Interviewer: What surface of the target does the binder cover?

Designer: A patch of loops and helices around the Trp-Cys-Gly-Met-Cys motif of a thioredoxin family protein from Persicobacter. Every structure and outcome here is computed, not measured.

Interviewer: The target reads: MEANSPNIKSLSETDYRSSIQERQRAVVLFTAPWCGMCKRLKPLFAAKSVEFPAIDFFTVDIGQFPDLRKEANVTSLPFFATYKEGVLQAHQATNKPDVFINLLKSLLDD

The starting minibinder reads: SLSFEEEVEENGKEGYKYAKKQGYKLSKKRFMKLFYEYVKENAGDNLTDLIIESFLKMIKKKVKKQ

The first candidate is N11D+E14L. Binder Asn11 hydrogen-bonds to the backbone of target Gly36 and Met37, while Glu14 lies against target Trp34, Cys35, Gly36 and Lys39. What happens?

Designer: It is predicted to bind more tightly and becomes the current lead. Asp11 keeps the Gly36 bond, and Leu14 rests on Trp34 and Lys39. Binder Glu10 and Glu53 gain salt bridges to target Arg40 and Arg69, respectively, though some N-terminal contacts disappear. Leucine plausibly suits the tryptophan's nonpolar face, but either edit could be responsible.

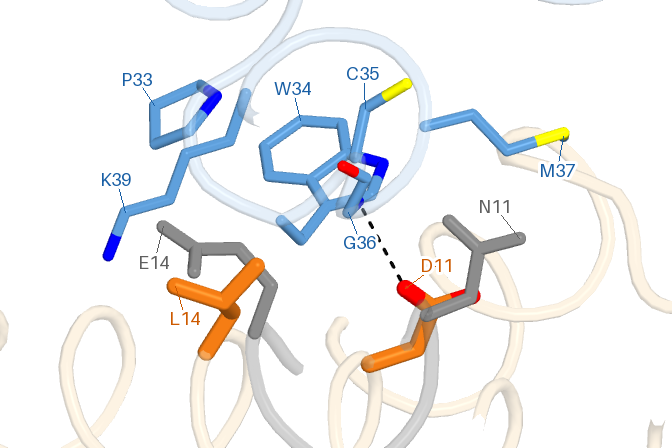
N11D+E14L near target Trp34, Gly36 and Lys39, with old side chains gray, new ones orange and target residues blue. Here and below, any dashes link polar atoms that lie close in one sampled model; a bond that most other predictions lack is treated as absent in the text.

Interviewer: And Y18M+D49Y? Tyr18, in the binder's first helix, touches target Pro33 and Trp34. Asp49, in its third, pairs with target Arg69, touches Ser76 and Leu77, and hydrogen-bonds with Trp34 and the Leu77 backbone.

Designer: A large predicted loss, with no reliable placement on the target. Tyrosine is bulky and uncharged, so it probably cannot reproduce the aspartate's network.

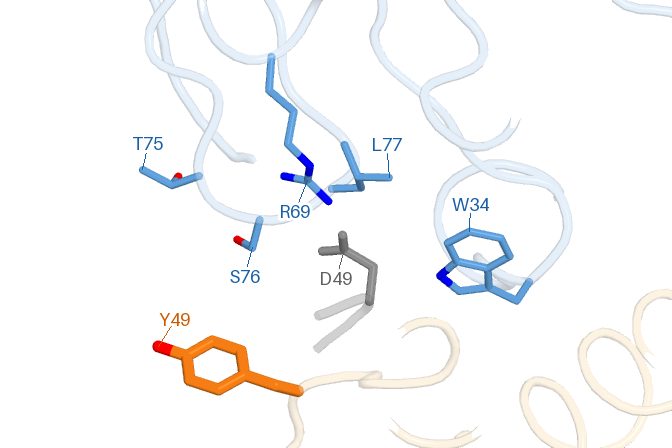
D49Y overlaid on the earlier pose, near target Trp34, Arg69 and Leu77.

Interviewer: What about E7R+L47I+D49Q? Besides Asp49's network, this involves Glu7, salt-bridged to target Arg40, and loop residue Leu47, which grazes target Met37.

Designer: It is predicted to bind far more weakly, and its pose is uncertain. Both acids lose their negative charge opposite target arginines, a likely cost.

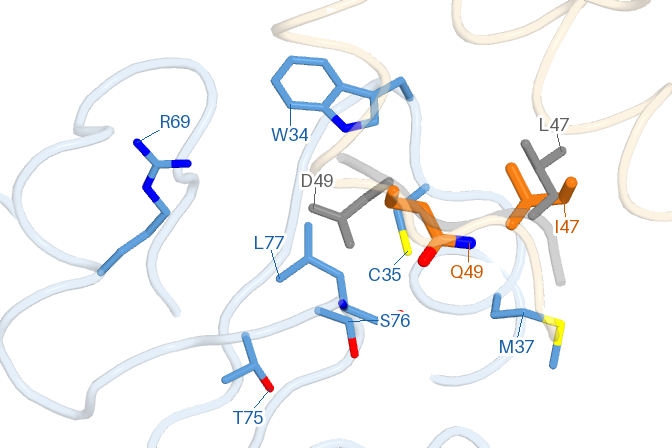
D49Q and L47I near target Met37, Arg69 and Leu77.

Interviewer: In L2P+G15A+I52V, Leu2 leans on target Arg40, Gly15 skims target Trp34, and Ile52 sits against that same ring.

Designer: These edits are predicted to boost binding, and the lead takes them all. Pro2 touches both Met37 and Arg40, while Ala15 and Val52 keep their predecessors' contacts. Proline may stiffen the terminal loop and alanine steady the first helix, though neither is tested alone.

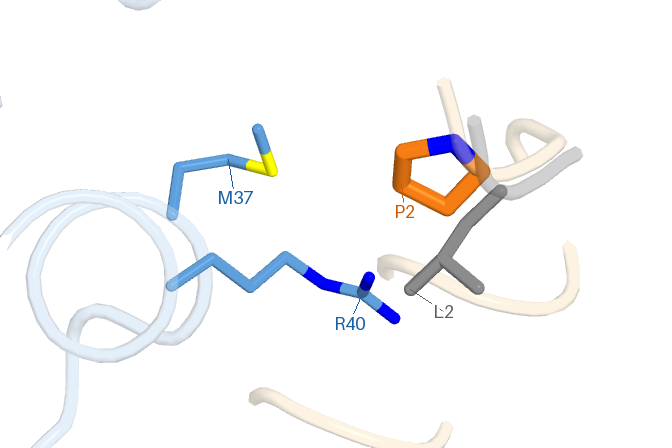
L2P beside target Met37 and Arg40.

Interviewer: How does L14M+A15G+E53M fare? Leu14 meets target Trp34 and Lys39, Ala15 brushes Trp34, and Glu53 rests on it.

Designer: Predicted binding diminishes sharply, and no dependable pose emerges. Flexible methionines and a helix-loosening glycine may unsettle the surface around the tryptophan.

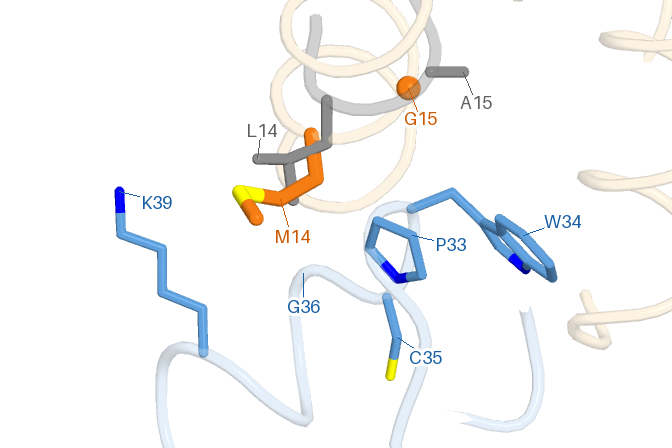
L14M and A15G near target Trp34 and Lys39.

Interviewer: S1Q+Y38F+S54A changes the binder's N-terminus and its second and third helices, at positions with no lasting target contact.

Designer: Predicted binding is essentially unchanged, so the lead stays. The replacements make no lasting contact either, which probably explains it.

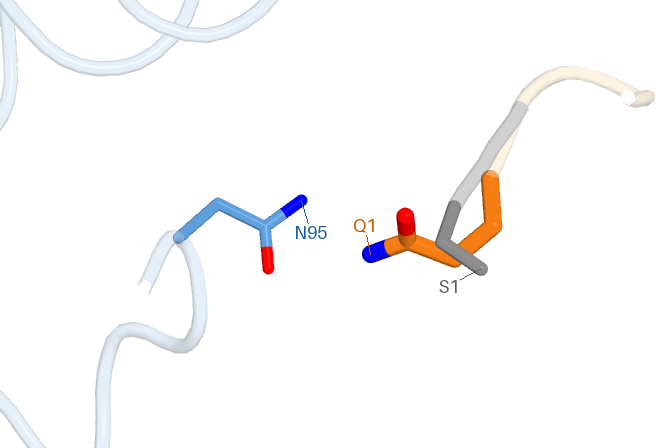
S1Q with target Asn95.

Interviewer: Take D11N+K20R+E53M. Asp11 bonds to the target's Gly36 backbone, Lys20 has no steady partner, and Glu53 lies on target Trp34.

Designer: This candidate is predicted to bind more weakly. Asn11 and Met53 preserve those contacts and Arg20 adds none, so contacts don't explain it. Removing negative charge near a site bearing lysine and arginines might.

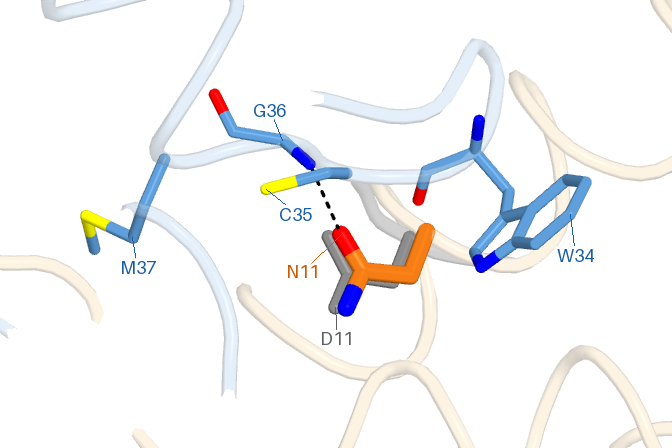
D11N near target Gly36 and Met37.

Interviewer: What of D11A+Y18D, replacing the residue bonded to target Gly36 and the ring against target Pro33 and Trp34?

Designer: The predicted loss is large, and the binder finds no convincing position. Alanine's side chain cannot hydrogen-bond, and aspartate puts a charge beside nonpolar rings. Either could hurt.

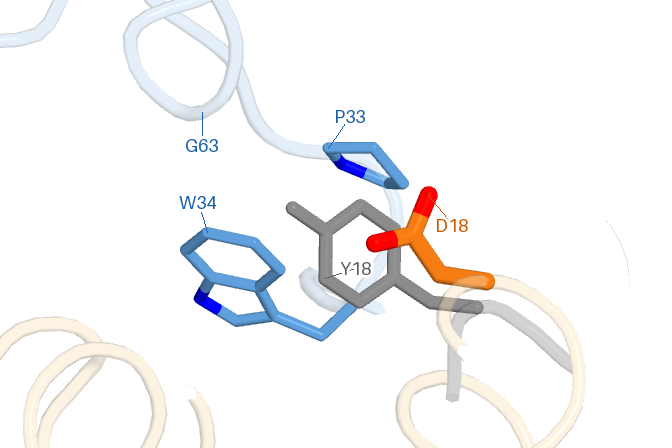
Y18D near target Pro33 and Trp34.

Interviewer: I51V+E53M+S54A lies entirely in the third helix, and of these residues only Glu53 steadily touches the target, at Trp34.

Designer: It is predicted to diminish binding. Met53 still meets Trp34, but binder Pro2 leaves target Arg40 and Asp49 leaves target Ser76. Since S54A appeared in a neutral candidate, suspicion falls more on the recurring E53M, without clearing I51V.

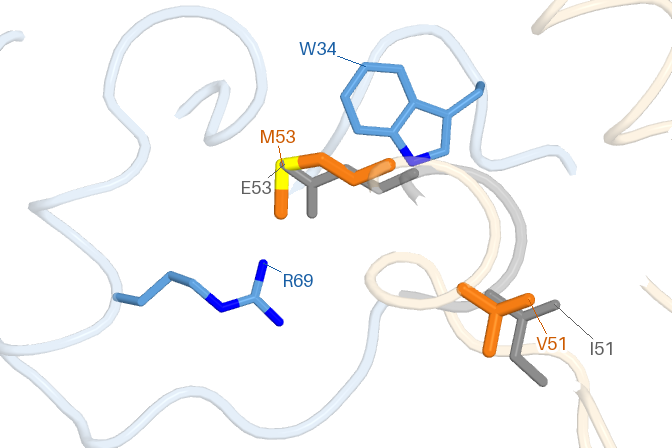
E53M and I51V near target Trp34 and Arg69.

Interviewer: And P2W+T48S+V52F? Pro2 sits on target Met37 and Arg40, Thr48 has no steady contact, and Val52 touches target Trp34.

Designer: Far weaker binding is predicted, without a trustworthy pose. Large aromatic rings may crowd places where compact side chains fit.

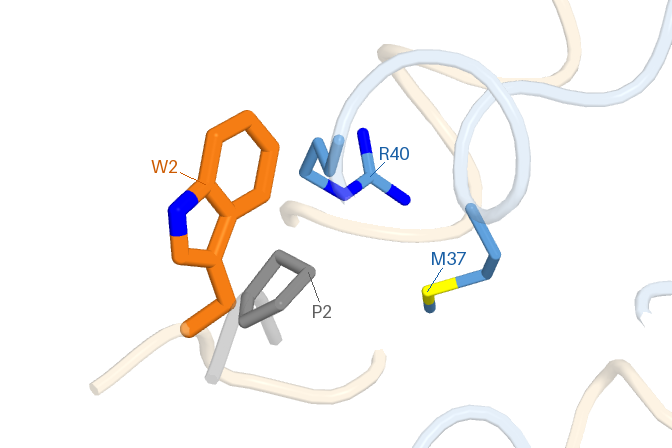
P2W beside target Met37 and Arg40.

Interviewer: P2S+Y18R+D49E alters Pro2 at target Met37 and Arg40, Tyr18 at target Pro33 and Trp34, and Asp49 at target Arg69 and Leu77.

Designer: It brings a steep predicted loss and an unresolved pose. Glutamate keeps the charge but reaches farther, so geometry may matter at 49. The other edits, including a charge beside Pro33, could also be to blame.

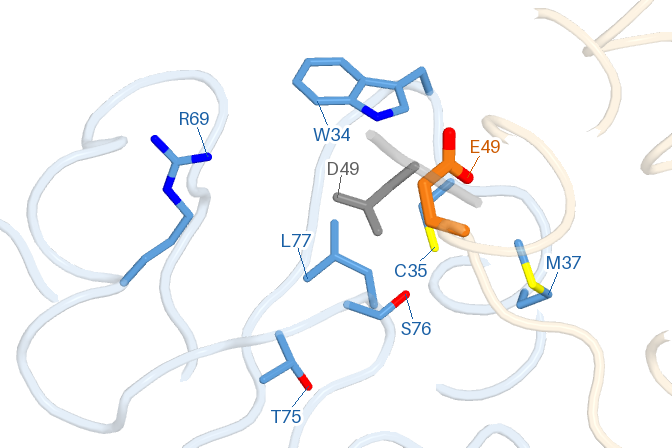
D49E near target Trp34, Arg69 and Leu77.

Interviewer: Consider Y18F+D49N+L50I+E53Q. Tyr18 and Glu53 both touch target Trp34, Asp49 holds its polar network, and Leu50 lightly contacts target Arg69 and Thr75.

Designer: Though conservative, these edits are predicted to diminish binding greatly, leaving the placement in doubt. Asparagine has aspartate's shape but cannot form the Arg69 salt bridge, and Gln53 removes another nearby negative charge, perhaps compounding the cost.

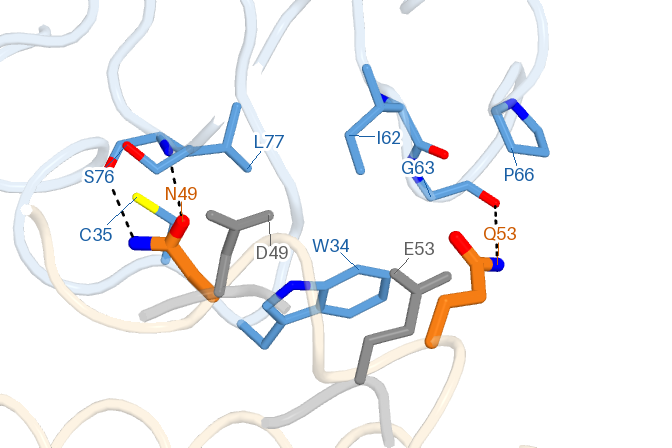
D49N and E53Q near target Trp34, Ser76 and Leu77.

Interviewer: How about D11P+A15F+E53P? Asp11 bonds to target Gly36, while Ala15 and Glu53 flank target Trp34.

Designer: The candidate is predicted to bind much more weakly, with no credible pose. Prolines lack the backbone hydrogen a helix needs and may distort both contacting helices, while phenylalanine may not fit at 15.

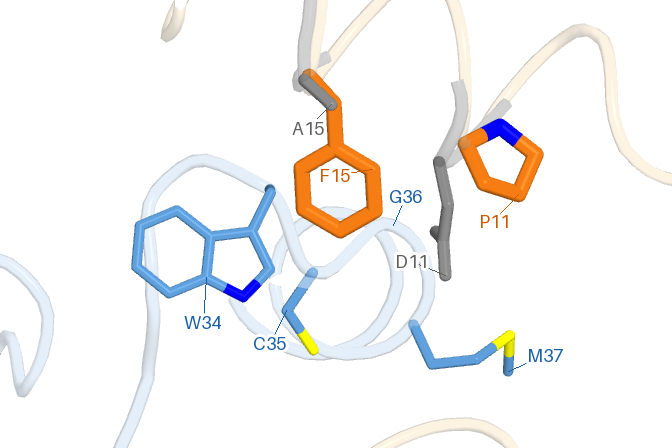
D11P and A15F overlaid on the earlier pose, near target Trp34 and Gly36.

Interviewer: In P2L+E5Y+D45G+E53M, Pro2 touches target Met37 and Arg40, and Glu53 touches target Trp34. Glu5 and Asp45 have no regular partners.

Designer: That gives a large predicted loss. Met53 stays on Trp34, but Leu2 reaches only Arg40, and binder Asp49 slips off target Ser76. These shifts seem small for such a drop, so the removed negative charges may contribute.

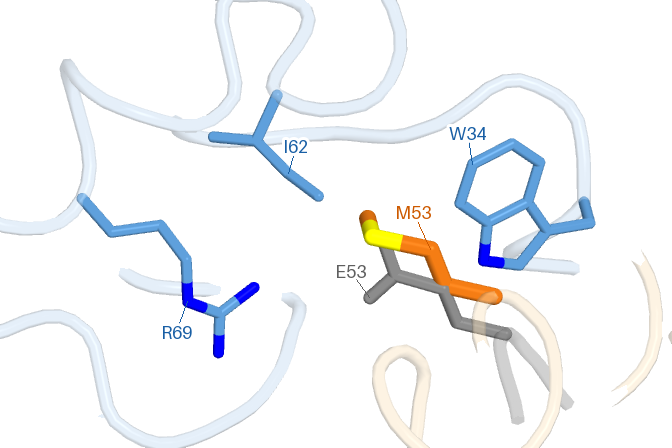
E53M near target Trp34, Ile62 and Arg69.

Interviewer: What does P2G+L14I+E53L do? The old residues meet the target at Met37 and Arg40, at Trp34 and Lys39, and at Trp34, respectively.

Designer: Predicted binding falls heavily, and the pose is unreliable. Glycine may loosen the terminal loop, isoleucine branches closer to the backbone than leucine, and position 53 again loses its acid. Their effects can't be separated.

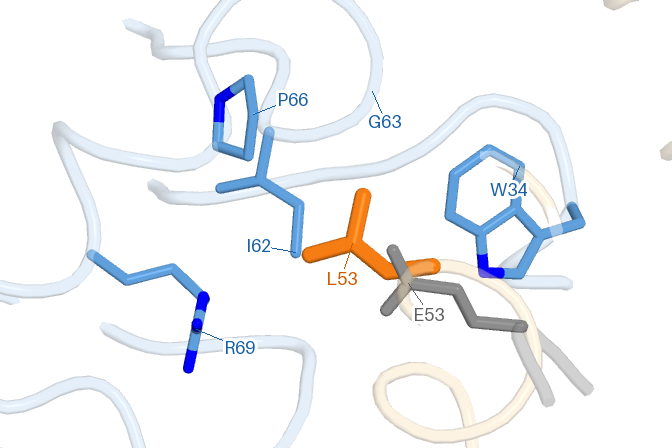
E53L near target Trp34, Ile62 and Arg69.

Interviewer: Then E7Q+Y18V+L26I+N46K. Glu7 now only grazes target Met37, Tyr18 covers target Pro33 and Trp34, and loop residues Leu26 and Asn46 make no steady contact.

Designer: It earns a predicted gain and becomes the current lead. Val18 touches just Pro33, and the other new residues have no lasting partners, so contacts don't explain the gain. Still, an aromatic ring is evidently dispensable at 18. Earlier losses involving that position all included an edit to Asp11 or Asp49.

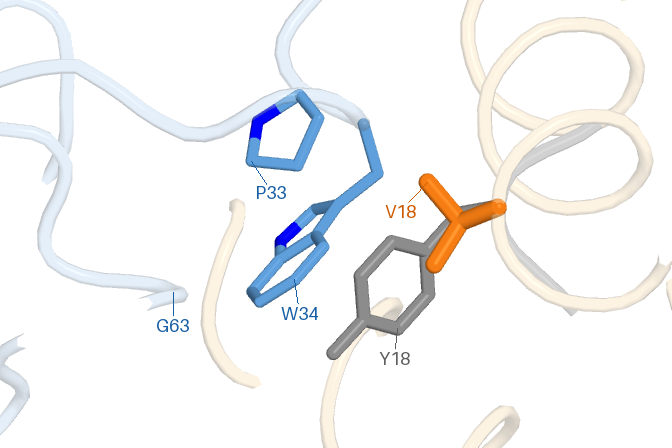
Y18V near target Pro33 and Trp34.

Interviewer: And P2L+E53M on this lead, where Pro2 still meets target Met37 and Arg40, and Glu53 target Trp34?

Designer: The pair is predicted to bind far more weakly. Leu2 misses Met37, although Met53 holds Trp34 and binder Asp49 gains packing against it. E53M candidates that retain a pose lose more when P2L is included, suggesting that the proline matters too.

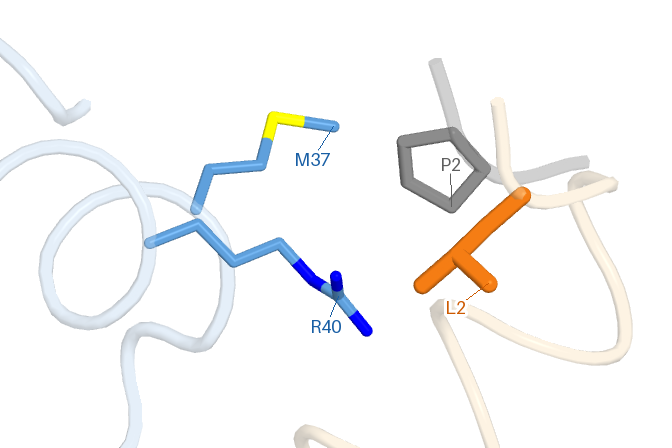
P2L beside target Met37 and Arg40.

Interviewer: Which design comes out best?

Designer: The one combining N11D+E14L, L2P+G15A+I52V and E7Q+Y18V+L26I+N46K. It is predicted to bind far more tightly than the start, with a confidently modelled interface.

Its sequence is: SPSFEEQVEEDGKLAYKVAKKQGYKISKKRFMKLFYEYVKENAGDKLTDLIVESFLKMIKKKVKKQ

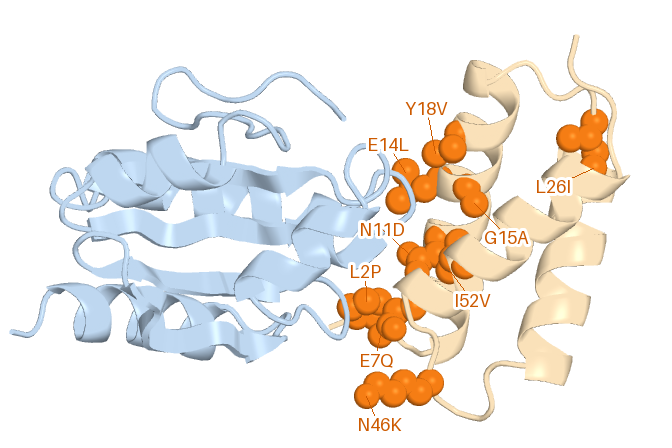
The final complex, with the target pale blue, the binder pale orange and side chains differing from the start as orange spheres.

Interviewer: What does this target want from a binder?

Designer: The predictions favor surrounding target Trp34 with medium-sized nonpolar side chains, here Leu14, Val52 and Leu56, together with Glu53. Val18 covers target Pro33, and compact Pro2 fits against target Met37 and Arg40.

Around that core they favor acids: Asp49 linking target Arg69 and the Leu77 backbone, Asp11 bonding to the target's Gly36 backbone, and Glu10 pairing with target Arg40. Binder Leu50 also rests on Arg69, while Lys17 near target Lys39 remains an untested possible repulsion.

Every candidate replacing Asp11, Asp49 or Glu53 shows a predicted loss, though always alongside other edits. The predictions therefore favor keeping those acids, and avoiding bulky rings at 2, 15 and 52 and prolines inside the contacting helices.